Scientist: The target is the head-to-tail stopper from Caudoviricetes: MSKATTIHNATAQALVVDSVGHIVGGGETADITIDAVTYRLIENGSIIVIEQPKPERESDSKTKRASRRSDADEKNGD

The starting nanobody is: QVQLVETGGGLVQPGGSLRLSCTASGFSISNQFLTWYRQAPGKQRELVAVIVSILGKSNYTDSVRGRFTISRDNTKNMVYLQMNSLKPEDTAVYYCNVLLSDSWGQGTQVTVSS

Where do they meet?

Colleague: Mostly along a target loop, Q13 to I23, beside helical V37, R40 and L41. Binder L47 lies against target A14, L15, V16 and I23, while binder Q44 and N59 hydrogen-bond to target Q13 and the G21 backbone, respectively. Numbering is sequential, not an antibody scheme. Every structure and binding outcome here is computed rather than measured.

Scientist: Binder V50, in CDR2, touches target V16. What is the expected outcome of V50->I?

Colleague: Probably diminished binding. No reliable pose emerges; the extra methyl group may not fit.

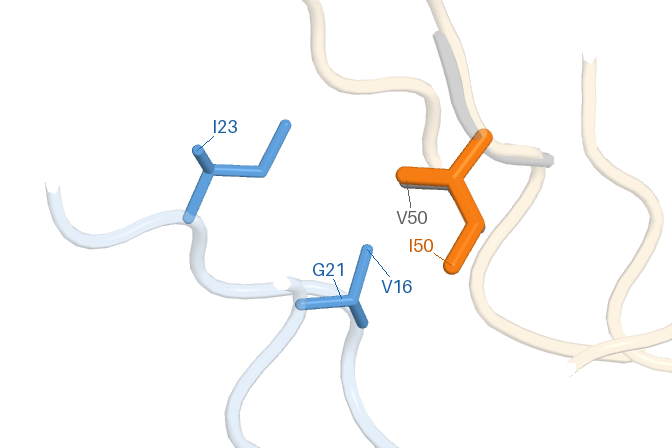
V50->I overlaid on the earlier pose, with the old side chain gray, the new one orange, and target V16, G21 and I23 blue. In every panel, a dashed line is a polar contact in that particular model; the discussion ignores those that don't recur across predictions.

Scientist: What would you expect from V50->F at that same V16 contact?

Colleague: Weaker binding, likely. Its placement is uncertain, and a ring may crowd the target loop.

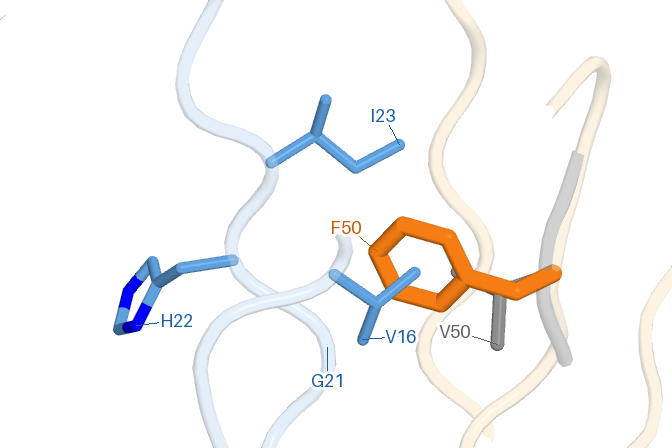
V50->F overlaid on the earlier pose, near target V16, G21, H22 and I23.

Scientist: Binder L99, in CDR3, rests on target V16 and V37. How does L99->S stack up against the running best?

Colleague: Behind it, in the prediction. The complex is not confidently modelled; serine presumably gives up useful hydrophobic contact.

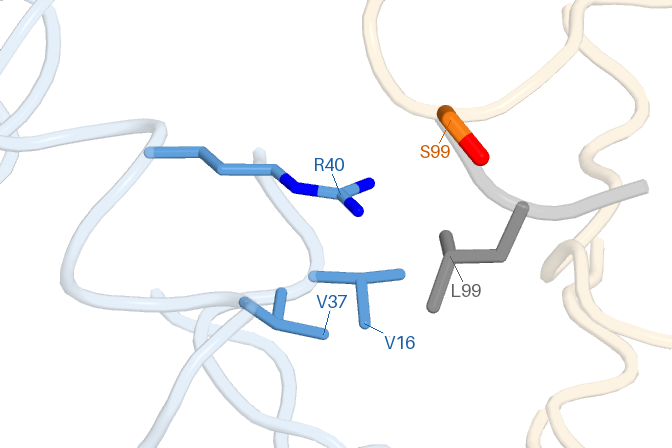
L99->S near target V16, V37 and R40.

Scientist: Binder S30, in CDR1, has no consistent target contact. Would S30->I bind better or worse?

Colleague: Better, as computed, so it becomes the running best. Isoleucine makes no lasting contact either, so the contacts don't explain the gain.

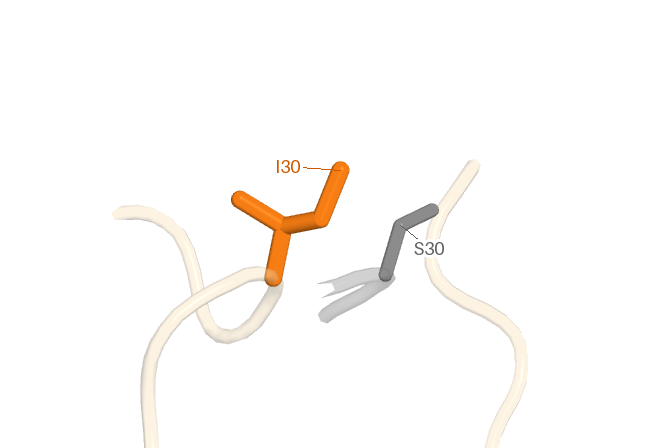
S30->I, with no target residue close enough to draw.

Scientist: What is the expected outcome of V50->G, removing the binder side chain that meets target V16?

Colleague: Probably greatly diminished binding, with no dependable pose. Glycine may leave a cavity and loosen the backbone.

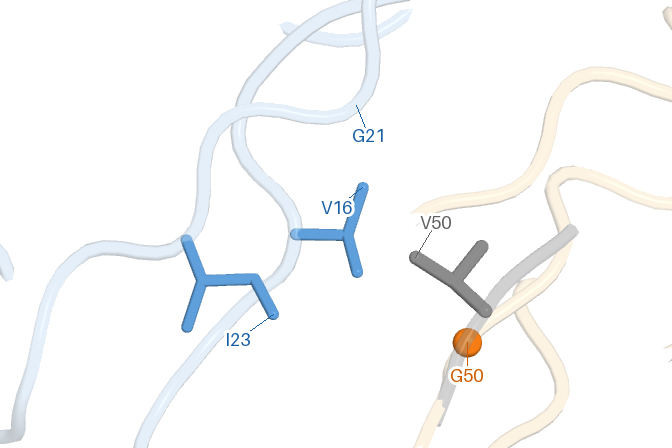
V50->G near target V16, G21 and I23.

Scientist: Binder L100, in CDR3, lies against target R40 and L41. What would you expect from L100->F?

Colleague: Stronger binding, probably, and the replacement is kept. The ring reaches target V37 as well as R40 and L41, although binder F33 loses its V37 contact. A broad, flat side chain seems to cover this helical patch better.

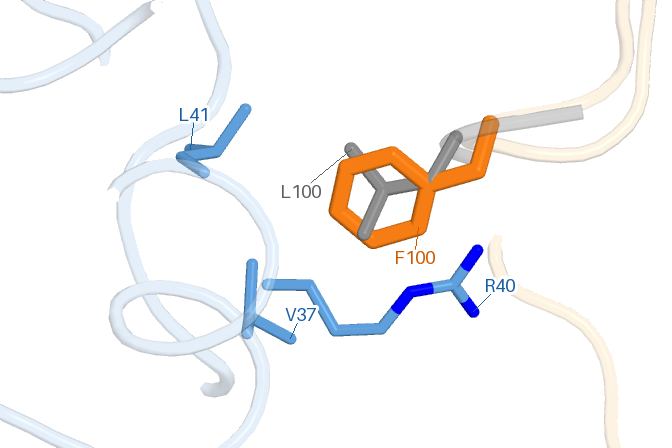
L100->F near target V37, R40 and L41.

Scientist: Binder V52, in CDR2, now only grazes target S19, V20 and G21. How does V52->L compare with the running best?

Colleague: It is predicted to fall behind. Leucine does settle against target V20, so contact alone doesn't explain the loss.

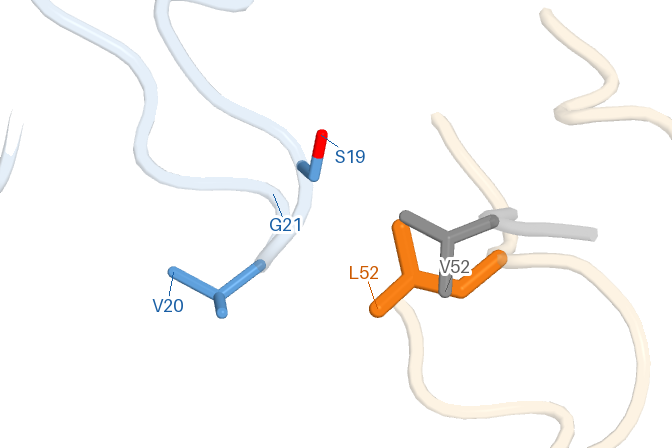
V52->L near target S19, V20 and G21.

Scientist: Binder F100 covers target V37, R40 and L41. If I ordered F100->T, would it bind better or worse?

Colleague: Far worse, by prediction. No trustworthy pose results; threonine is probably too short and polar to span the patch.

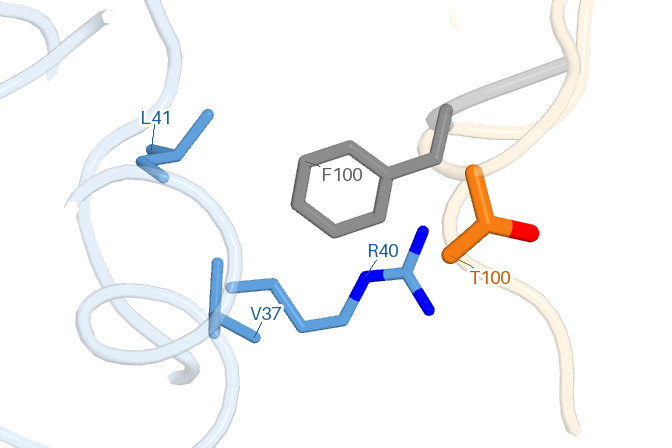
F100->T near target V37, R40 and L41.

Scientist: What is the expected outcome of F100->R on that same patch?

Colleague: Probably much diminished binding. The arrangement is uncertain, but a positive charge beside target R40 could be repelled.

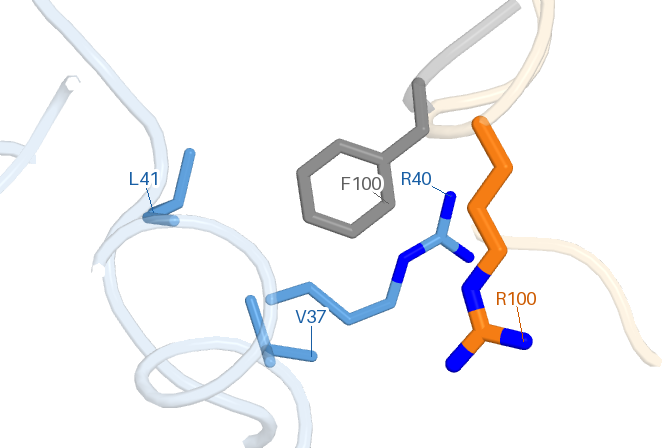
F100->R overlaid on the earlier pose, near target V37, R40 and L41.

Scientist: Binder S53, in CDR2, makes no regular contact with the target. What would you expect from S53->P?

Colleague: Much stronger binding, probably, and this step is carried forward. Proline has no stable target contact itself, but binder F33 regains target V37. Proline restricts the backbone, so it may hold CDR2 in a favorable shape.

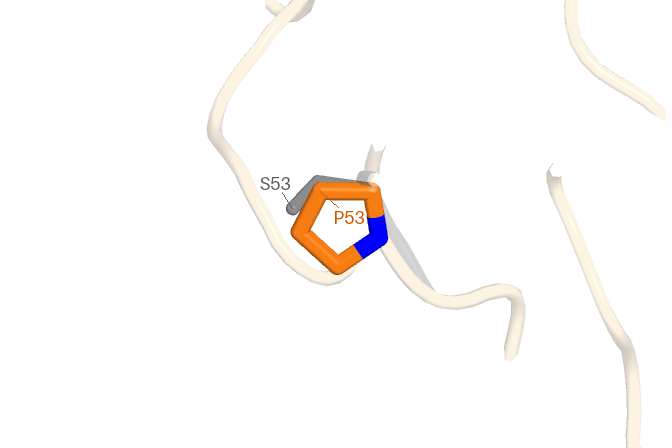
S53->P, with no target residue near enough to show.

Scientist: Binder F33, in CDR1, now touches target S19 and V37. How does F33->S stack up?

Colleague: Behind the running best, as modelled. Serine only brushes S19 and misses V37, suggesting that the ring helps by bridging loop and helix.

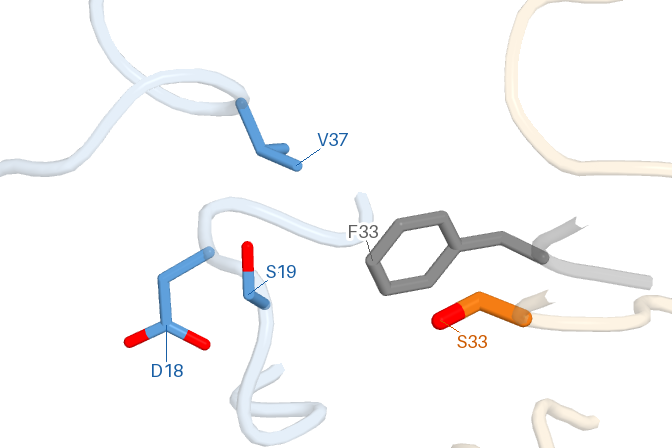
F33->S near target D18, S19 and V37.

Scientist: Would F33->Q, replacing that same ring against S19 and V37, bind better or worse?

Colleague: Far worse; predicted binding drops sharply. Glutamine keeps target S19 and hydrogen-bonds to the D18 backbone, while binder V50 picks up target G21. These apparently cannot make up for the aromatic packing.

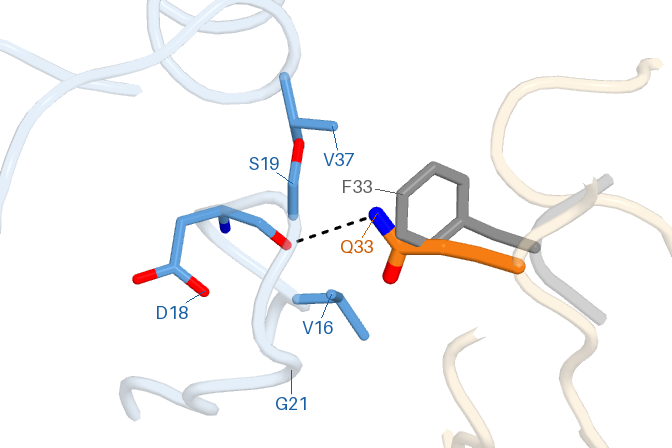
F33->Q near target V16, D18, S19, G21 and V37.

Scientist: Binder V50 now sits against target V16 and I23. What is the expected outcome of V50->L?

Colleague: Probably greatly diminished binding. Leucine touches V16 and trades I23 for G21, and binder V52 loses target V20. The longer side chain may shift how the loop sits.

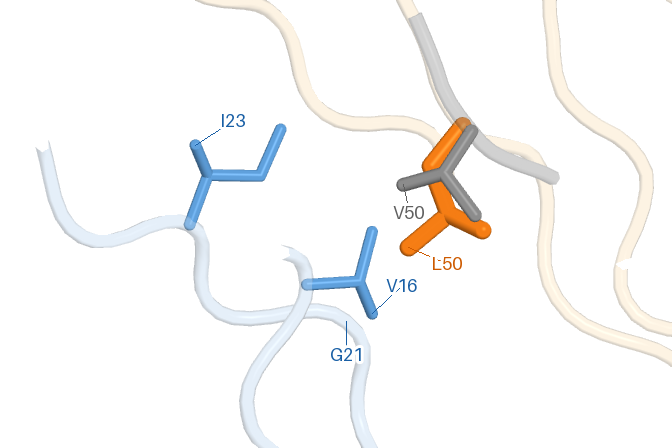
V50->L near target V16, G21 and I23.

Scientist: In the running best, binder V52 rests on target V20. What would you expect from V52->A?

Colleague: Much weaker binding, likely. Alanine merely skims target S19, though binder N59 adds packing against target G21. A lone methyl seems too short to reach V20.

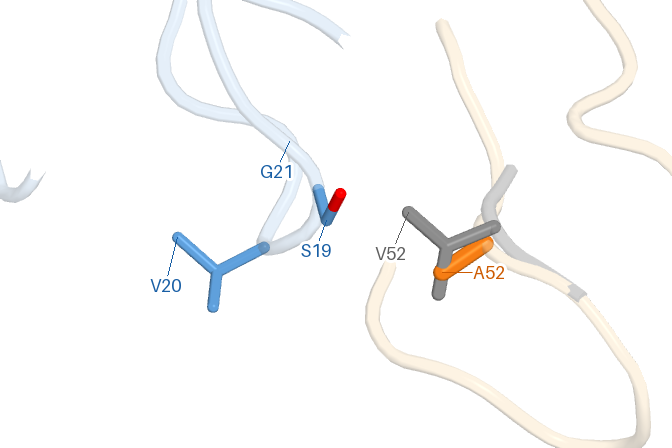
V52->A near target S19, V20 and G21.

Scientist: How does binder V50->N compare, putting an amide where valine meets target V16 and I23?

Colleague: It is computed to fall far behind. Asparagine keeps V16 and hydrogen-bonds to the target G21 backbone. Binder N59 gains a hydrogen bond to the target V20 backbone, and binder F33 exchanges target V37 for V16 and G21. Burying a polar group may cost more than the new bonds repay.

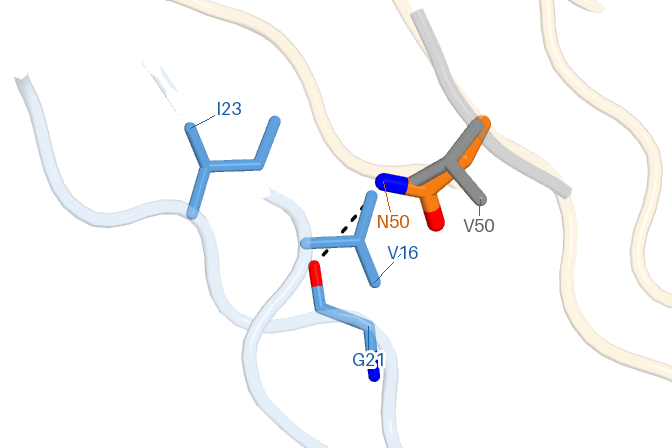
V50->N near target V16, G21 and I23.

Scientist: F100->Y adds a hydroxyl to the binder ring lying on target V37, R40 and L41. Better or worse?

Colleague: Neither; predicted binding is about the same, so F100 stays. Tyrosine touches target L15 and L41 and hydrogen-bonds to the V16 backbone, while binder L47 loses L15. The gains and losses plausibly cancel.

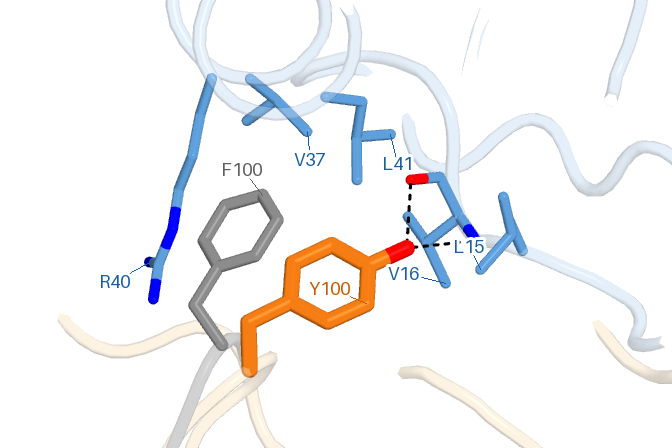
F100->Y near target L15, V16, V37, R40 and L41.

Scientist: What is the expected outcome of F100->M, replacing the ring on V37, R40 and L41 with a flexible chain?

Colleague: Probably much diminished binding. Methionine keeps target R40 and L41 but misses V37, as leucine does. Being hydrophobic appears insufficient without the ring's shape.

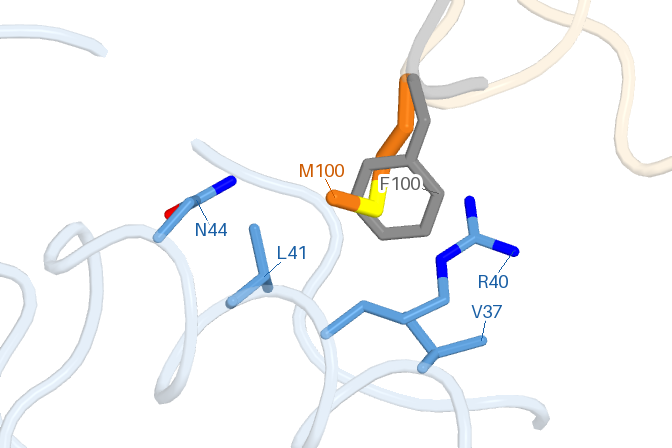
F100->M near target V37, R40, L41 and N44.

Scientist: Which design comes out best overall?

Colleague: S30I, S53P and L100F all stay, giving S30->I/S53->P/L100->F. It has a confidently modelled interface and is predicted to bind far better than the start: QVQLVETGGGLVQPGGSLRLSCTASGFSIINQFLTWYRQAPGKQRELVAVIVPILGKSNYTDSVRGRFTISRDNTKNMVYLQMNSLKPEDTAVYYCNVLFSDSWGQGTQVTVSS

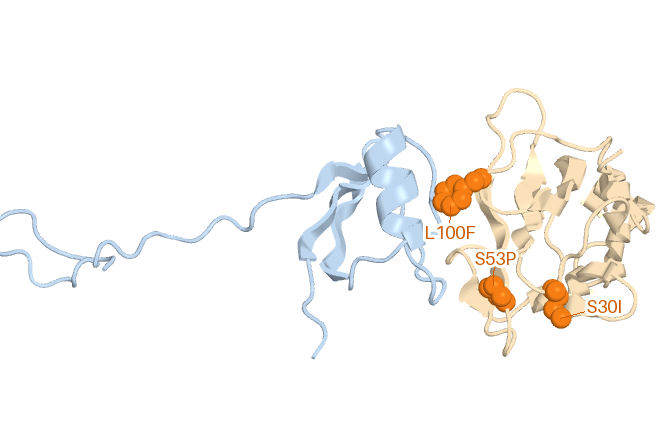
The final complex, with the target pale blue, the binder pale orange and the side chains that differ from the start as orange spheres.

Scientist: So what does this target want from a binder?

Colleague: The predictions favor closely fitted hydrophobic packing across loop and helix. On the helix, they favor an aromatic ring at binder position 100: phenylalanine covers target V37, R40 and L41, and tyrosine does about as well through different contacts. Binder F33 bridges target S19 and V37.

Along the loop, they favor valine at binder position 50, against target V16 and I23, and at 52, against target V20. Both larger and smaller replacements fare worse. Binder L99, on target V16, is preferred to serine. Binder Q44, L47 and N59 also line the interface, though no step tests them. Outside the direct contacts, binder I30 and especially P53 improve predicted binding, presumably indirectly.

The predictions argue against shrinking the hydrophobic contact residues, against giving up the ring at 100, and against trading packing at 33 or 50 for polar side chains, even ones that form new hydrogen bonds.